# Designing a minibinder against an SprT-like protein

A tyrosine near the end of a helix is the most distinctive residue of this site on a bacterial SprT-like domain-containing protein. The same helical stretch carries arginine, lysines, threonines and a methionine, with loops nearby.

Target: MGNFKRMMETSFLIERIDYLQTARELIRQYGLKSKIKMGRGKDFGEYVPETDTVTIRPSYPNVKEFLMTVLHEIGHALDAKRLGVRKYIKKYTQAGTMAAYDGLDPHDDNKWEEKAERFAKKELSKWM

Starting binder, 64 residues: MKMTKKEIKEEIKKINKEIEEALEKGKSSNEILRLYMDRVKKLPFGSKGSKREVKKIMKEVFDE

Modelled complex:
């Protein structure tokens, strides 16, 4: 934890952030072996439970957005590890189905997305 | 179009079973959600009582 904080502070000071390496280290700090890759999607980040893969973007508006994004995806990965991948996907899909029936967005209004966001907000201060 | 409680429950069971089958085929949760959004919208949405009953059935089936 101390080495990670020092790495982030140094990277920020010299305006050179290796997003892939930083995300990989953050994932390891939470006891995960999830893969990390660079993506081109419209979302800031993505977690794919089937392959245990976190996708990030080449850049972010600021360090806070980067950390919130990665921590959010780590929240998903931790839930998938705890429940098992198949059970996690099933529960996520069921929650999305219930949201869709209510006329809401099956992703944005999914309780598992809310949980991942709460995790990221709670953990953010540990890394900033 | 009116559906009985039994017909509603059977449709929800079919949706849940198809989620399981799609998972076994390796489809992502996003793919699965997109496939079934239109089917979910066809369930009765009328009065507040009908909506409440459908949600109760969904919870029963999904929480098994």
């Amino acid at each position: 934890m101390g080495n990670f904080k020092r790495m982030m502070e140094t990277s920020f000071l010299i305006e050179r952030i290796d997003y892939l390496q930083t995300a990989r280290e953050l994932i390891r700090q939470y006891g995960l072996k999830s893969k990390i890759k660079m993506g081109r999607g419209k979302d800031f980040g993505e977690y794919v439970p089937e392959t245990d893969t976190v996708t990030i973007r080449p850049s972010y508006p600021n360090v806070k957005e980067f950390l919130m994004t990665v921590l959010h995806e780590i929240g998903h990965a931790l839930d998938a590890k705890r429940l098992g991948v198949r059970k996690y996907i099933k529960k996520y899909t069921q929650a999305g189905t219930m949201a869709a029936y209510d006329g809401l967005d099956p992703h944005d209004d999914n309780k598992w997305e809310e949980k991942a966001e709460r995790f990221a907000k709670k953990e953010l201060s540990k890394w900033m | 179009m009116k559906m009985t409680k039994k017909e509603i429950k059977e449709e929800i069971k079919k949706i849940n079973k198809e989620i399981e089958e799609a998972l076994e085929k390796g489809k992502s949760s996003n793919e699965i959600l997109r496939l079934y959004m239109d089917r979910v919208k066809k369930l009765p949405f009328g009065s507040k009582g009908s909506k409440r009953e459908v949600k109760k059935i969904m919870k029963e089936v999904f929480d098994e």

Every structure, and every gain, loss or tie described here, was computed rather than measured. The starting design had no reliably modelled placement on the target. All mutations are in the binder, and each variant was built on, and compared with, the best design so far.

## Variant 1: E20D/L23I/K41R

Binder Glu20 and Leu23, in helix 1, and Lys41, in helix 2, had no dependable contacts to begin with. Computed binding went up sharply, and all three mutations were kept. Asp20 formed a salt bridge with target Lys90, Ile23 packed against target Arg86, Ile89 and Lys90, and Arg41 only grazed the site. An acid beside a hydrophobic residue plausibly suits the charged tips and greasy stems of these basic side chains, although no mutation was tested alone.

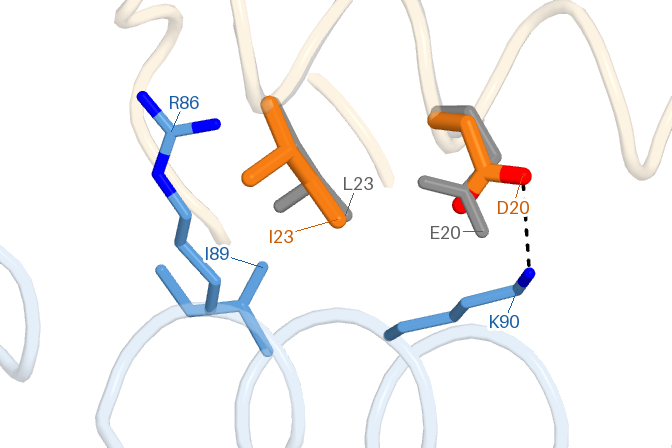
L23I and E20D beside target Arg86, Ile89 and Lys90, with old side chains gray, new ones orange and the target's residues blue. The close-ups each come from a single predicted structure, whose polar contacts are dashed; only those that persist from model to model count as bonds in the text.

## Variant 2: R41W/K51W

Binder Arg41 brushed target Ala100, Leu104 and Pro106, while Lys51, in helix 3, lay against target Tyr101 and paired with Asp102. The modelled interface deteriorated badly, leaving no credible placement. Two bulky rings may have been hard to accommodate, and tryptophan could not supply the lysine's charge.

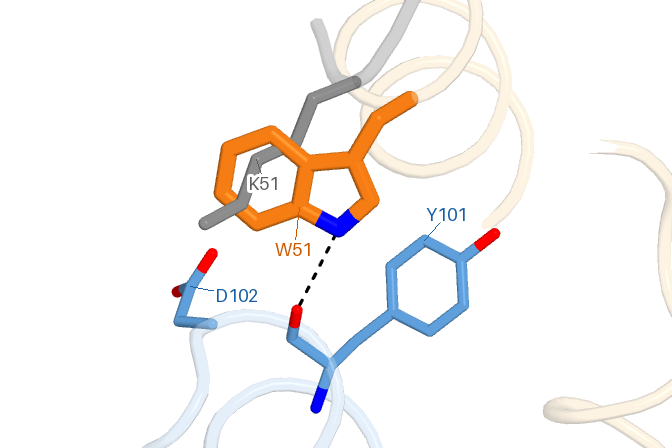
K51W with target Tyr101 and Asp102.

## Variant 3: V40M/R41I

In helix 2, binder Val40 rested on target Thr97 and Tyr101, next to the lightly engaged Arg41. Computed binding fell steeply. Met40 kept Thr97 and made a backbone hydrogen bond to Tyr101, while Ile41 hardly reached the target. Binder Asp20 lost its packing on target Lys90, suggesting that the pair disturbed the fit as far away as helix 1.

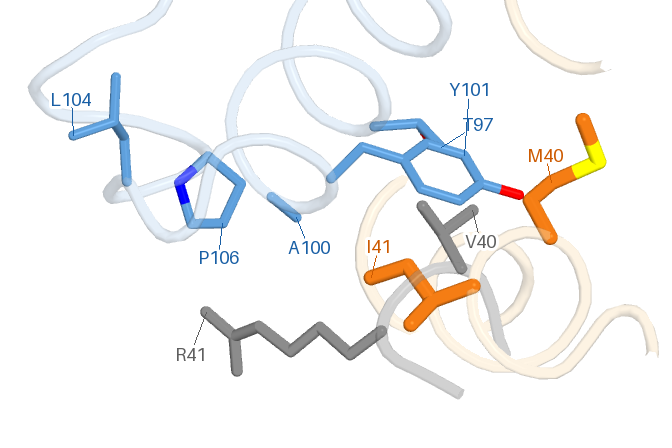
V40M and R41I with target Thr97, Ala100, Tyr101, Leu104 and Pro106.

## Variant 4: I19W/S50M

Binder Ile19, in helix 1, packed on target Lys90 and Thr93, and the loop residue Ser50 skimmed target Tyr101. Computed binding held level, so neither mutation was adopted. Trp19 hydrogen-bonded to Thr93 and spread over target Gln94 and Thr97, while Met50 found no lasting partner. Binder Leu43 and Phe62 lost some packing, perhaps offsetting the gains.

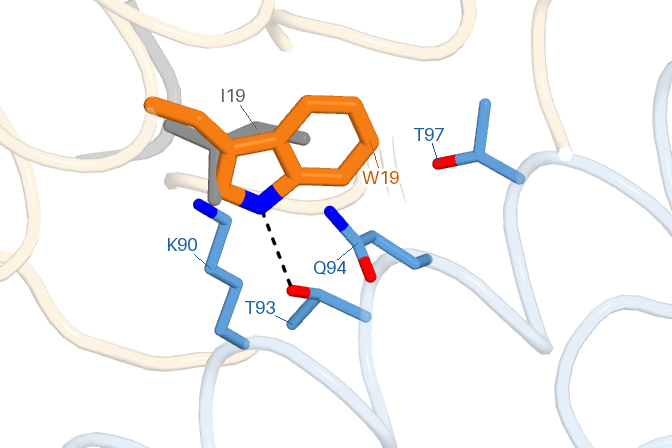
I19W with target Lys90, Thr93, Gln94 and Thr97.

## Variant 5: P44A

Binder Pro44, in helix 2, made a backbone hydrogen bond to target Tyr101. The modelled interface improved, and alanine was carried forward. Ala44 packed on the tyrosine, and binder Ser47 gained a hydrogen bond to it. Removing proline's rigid ring probably let this stretch settle around Tyr101.

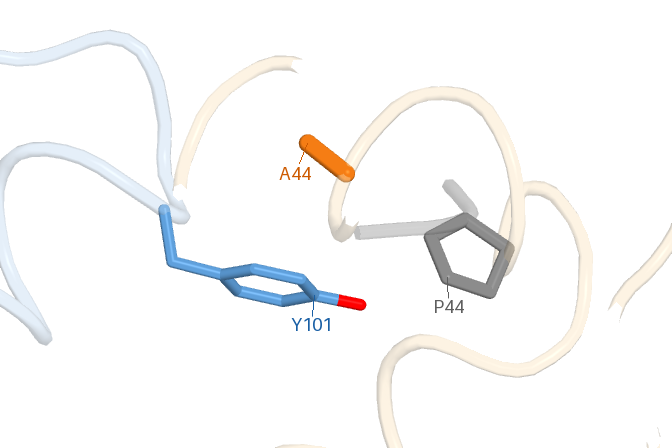
P44A beside target Tyr101.

## Variant 6: D20N/L43T

Binder Asp20 held the salt bridge to target Lys90, and Leu43, in helix 2, leaned on target Tyr101. Computed binding dropped so far that no placement could be trusted. The mutations removed a charge at one end of the site and hydrophobic surface at the other, and either loss could have been responsible.

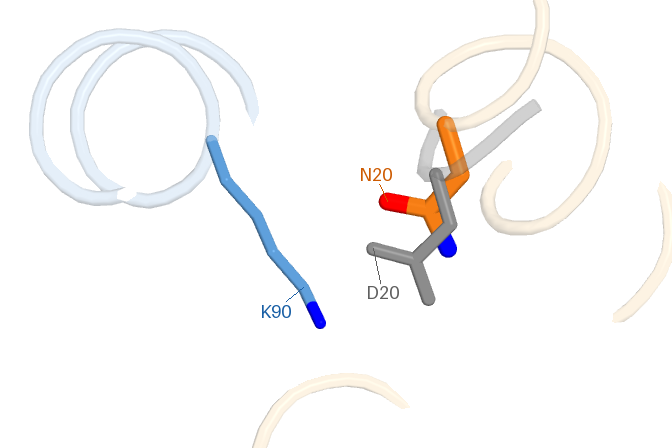
D20N beside target Lys90.

## Variant 7: I23Y/M37D

Binder Ile23 sat against target Arg86, Ile89 and Lys90, and Met37, in helix 2, against target Ala100. The modelled interface deteriorated severely, and the binder had no well-defined position. Tyrosine may have been too large for the isoleucine's niche, or aspartate poorly suited to nonpolar surroundings.

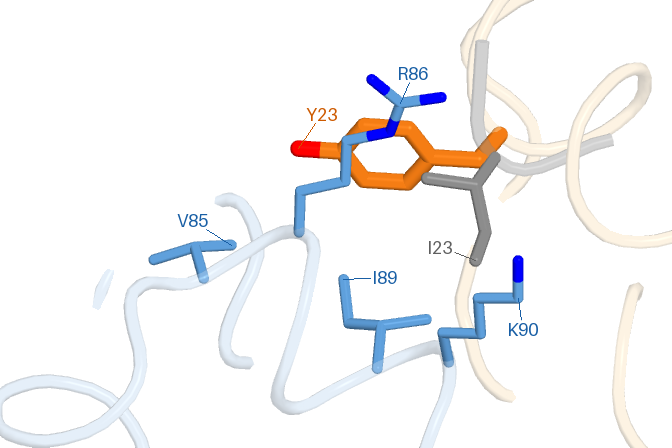
I23Y with target Val85, Arg86, Ile89 and Lys90.

## Variant 8: D63H

Binder Asp63, late in helix 3, made only glancing contact with target Lys91. Computed binding was essentially unchanged, and aspartate stayed. His63 was equally peripheral, so the charge here probably contributed little.

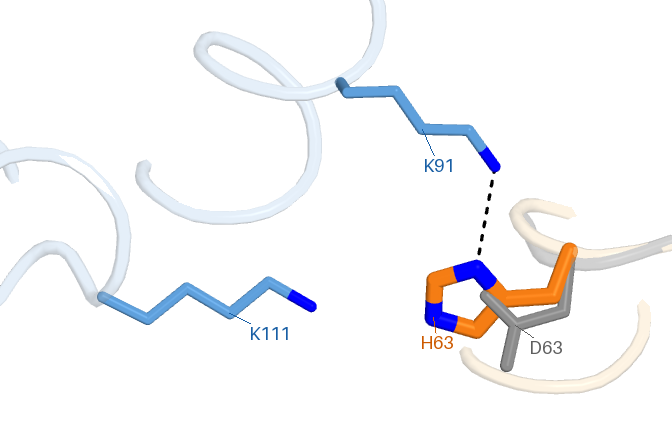
D63H with target Lys91 and Lys111.

## Variant 9: Y36A/K55H

Binder Tyr36, in helix 2, had no steady target contact; Lys55, in helix 3, lay on target Tyr101 and formed a salt bridge with Asp102. A large rise in computed binding made this the best design so far. His55 kept the tyrosine contact and hydrogen-bonded to Asp102, while Ala36 lightly touched target Thr93 and Thr97. Binder Ser29 gained hydrogen bonds to target Glu50 and packing on Ile89. Removing an unengaged ring may have reseated helix 2, though the histidine could matter as much.

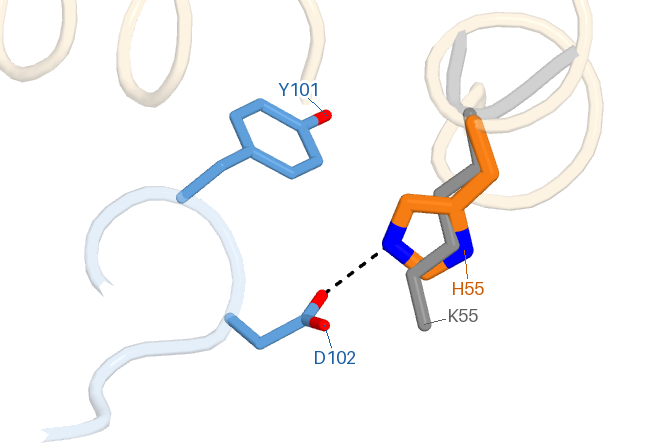
K55H with target Tyr101 and Asp102.

## Variant 10: E24D/V40G/K51Q

Binder Glu24, in helix 1, paired with target Arg86; Val40 packed on target Thr97 and Tyr101; and Lys51 engaged Tyr101 and Asp102. The modelled interface was no better or worse, and the set was left behind. Asp24 preserved its salt bridge, Gly40 barely met the target, and Gln51 kept only Tyr101. A new bridge from binder Asp20 to Arg86 may have compensated.

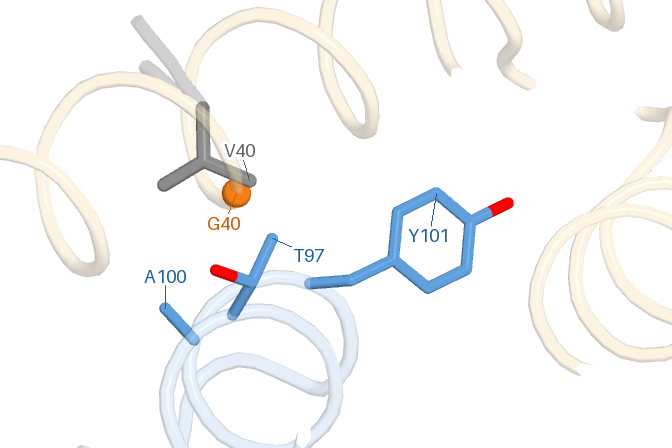
V40G with target Thr97, Ala100 and Tyr101.

## Variant 11: I19V/K59N/F62S

Binder Ile19 touched target Lys90 and Thr93. In helix 3, Lys59 rested on target Met98, and Phe62 covered Gln94, Thr97 and Met98, with a backbone hydrogen bond to Lys91. Computed binding went down heavily. Val19 retained only Thr93, while Asn59 and Ser62 made faint contacts. Shrinking all three side chains probably stripped away too much packing.

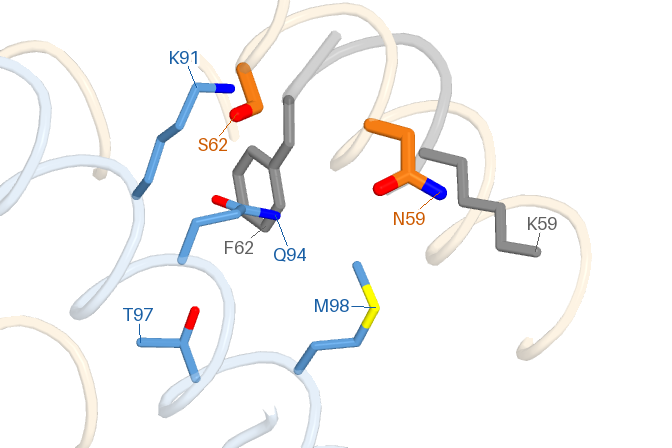
F62S and K59N with target Lys91, Gln94, Thr97 and Met98.

## Variant 12: M37S/V40G

Binder Met37 packed on target Thr97, Ala100 and Pro106, and Val40 on Thr97 and Tyr101. Computed binding went up, and both mutations were retained. Ser37 kept just Pro106 and Gly40 hardly touched anything, but binder Leu33 now reached target Tyr92, and binder Arg41 settled onto Ala100. Smaller side chains may have let helix 2 sit more comfortably. V40G had also appeared in a neutral set, so its own contribution remained unclear.

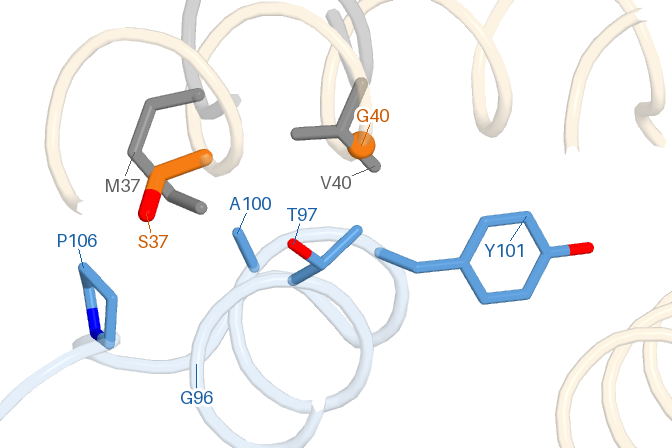
M37S and V40G with target Gly96, Thr97, Ala100, Tyr101 and Pro106.

## Variant 13: K59R

Binder Lys59 by now only grazed target Met98. The modelled interface stayed much the same, and lysine remained. Arg59 grazed the same residue, as might be expected of a conservative swap at the edge.

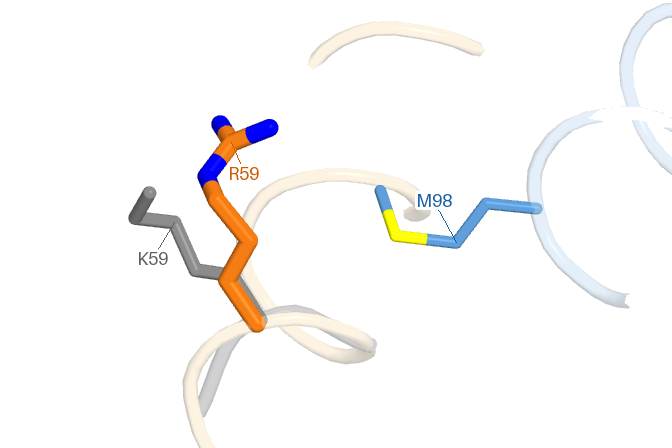
K59R beside target Met98.

## Variant 14: N16L/E24T/F62T

Binder Asn16, in helix 1, hydrogen-bonded to target Gln94, Glu24 paired with target Arg86, and Phe62 lay over Gln94 and Met98. Computed binding went down. Leu16 offered packing in place of a hydrogen bond, Thr24 reduced the salt bridge to a hydrogen bond, and Thr62 lost Met98 and the backbone link to target Lys91. Any of these could have contributed.

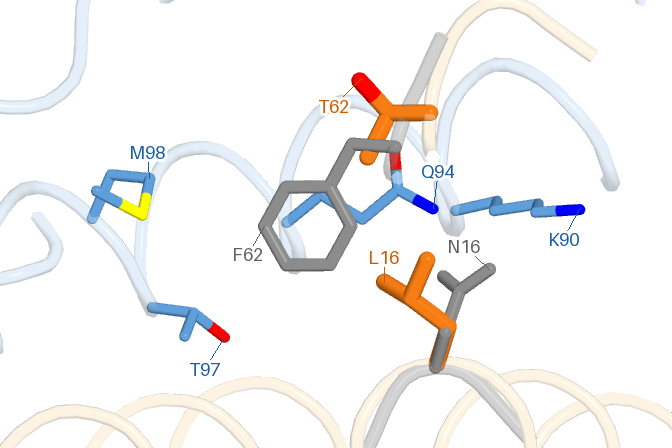
F62T and N16L with target Lys90, Gln94, Thr97 and Met98.

## Variant 15: A44R

Binder Ala44 packed against target Tyr101. Computed binding barely moved, so alanine was kept. Arg44 made the same contact and added no salt bridge. The earlier gain here therefore seems to have come from removing proline more than from alanine's small size.

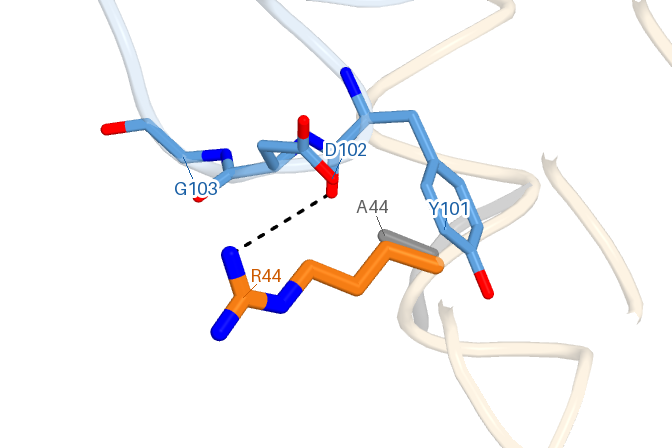
A44R with target Tyr101, Asp102 and Gly103.

## Variant 16: I19Q/L33K

Binder Ile19 lay against target Lys90 and Thr93, and Leu33, in helix 2, against target Tyr92 and Pro106. The modelled interface deteriorated markedly. Gln19 kept both contacts and added a hydrogen bond to target Thr97, but Lys33 lost Pro106, and binder Asn16 lost its bond to target Gln94. Putting polar groups into two hydrophobic positions may have cost more than the new bonds repaid.

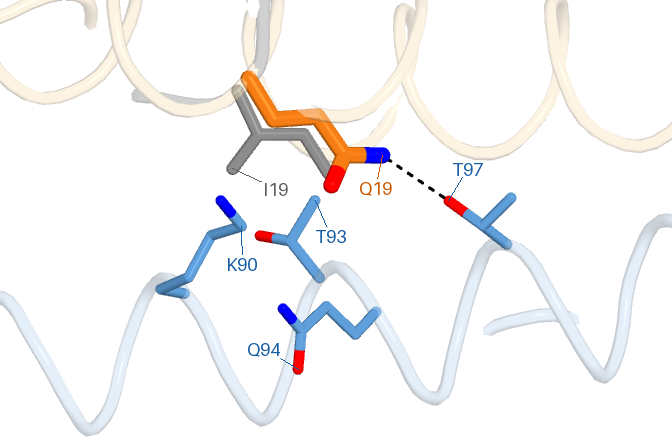
I19Q with target Lys90, Thr93, Gln94 and Thr97.

## Variant 17: L43N/K51H/F62Y

Binder Leu43 packed on target Tyr101, Lys51 paired with target Asp102, and Phe62 contacted target Lys91, Gln94 and Met98. Computed binding suffered a large fall. Tyr62 preserved those contacts and added a hydrogen bond to target Thr97. However, Asn43 barely reached Tyr101, His51 traded the salt bridge for packing on that ring, and binder Ser47 lost its hydrogen bond to it. Disruption around Tyr101 was a plausible cause, though not an isolated one.

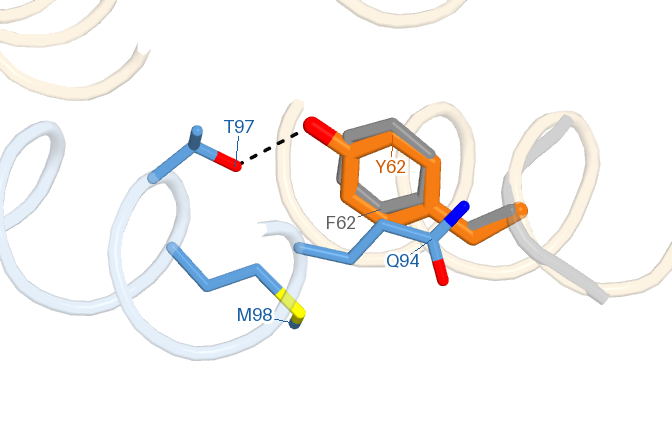
F62Y with target Gln94, Thr97 and Met98.

## The resulting design

Variant 12 was the best overall, carrying E20D/L23I/Y36A/M37S/V40G/K41R/P44A/K55H. Its interface was confidently modelled, and its computed binding was far above that of the start.

Final binder: MKMTKKEIKEEIKKINKEIDEAIEKGKSSNEILRLASDRGRKLAFGSKGSKREVHKIMKEVFDE

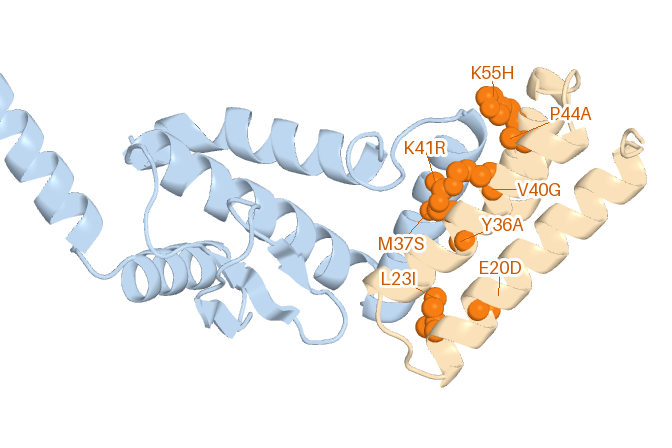
The final complex, with the target pale blue, the binder pale orange and side chains that differ from the start shown as orange spheres.

## What this target wants

The predictions favor enclosing target Tyr101 with nonpolar surface from binder Leu43, Ala44, Val54 and Met58, together with His55 and a hydrogen bond from Ser47. Neighboring target Asp102 is met by binder His55 and Lys51, although the latter's charge was dispensable in one variant.

At the basic end of the site, they favor acids at binder positions 20 and 24 for target Lys90 and Arg86, with hydrophobic residues at 19 and 23. Binder Asn16 and Ser29 provide hydrogen bonds to target Gln94 and Glu50. Binder Leu33 covers target Tyr92 and Pro106, and Phe62 covers Gln94 and Met98. Small side chains at binder positions 36, 37 and 40 accompanied gains, while the swaps at 59 and 63 that were tested alone made little difference.

The predictions argue against proline at binder position 44. More tentatively, since these mutations came in groups, they discourage polar replacements at 19, 33 and 43, small residues at 62, loss of the acid at 20, and large aromatic rings at 23, 41 or 51. An added hydrogen bond was no guarantee of better computed binding when existing contacts were lost alongside it.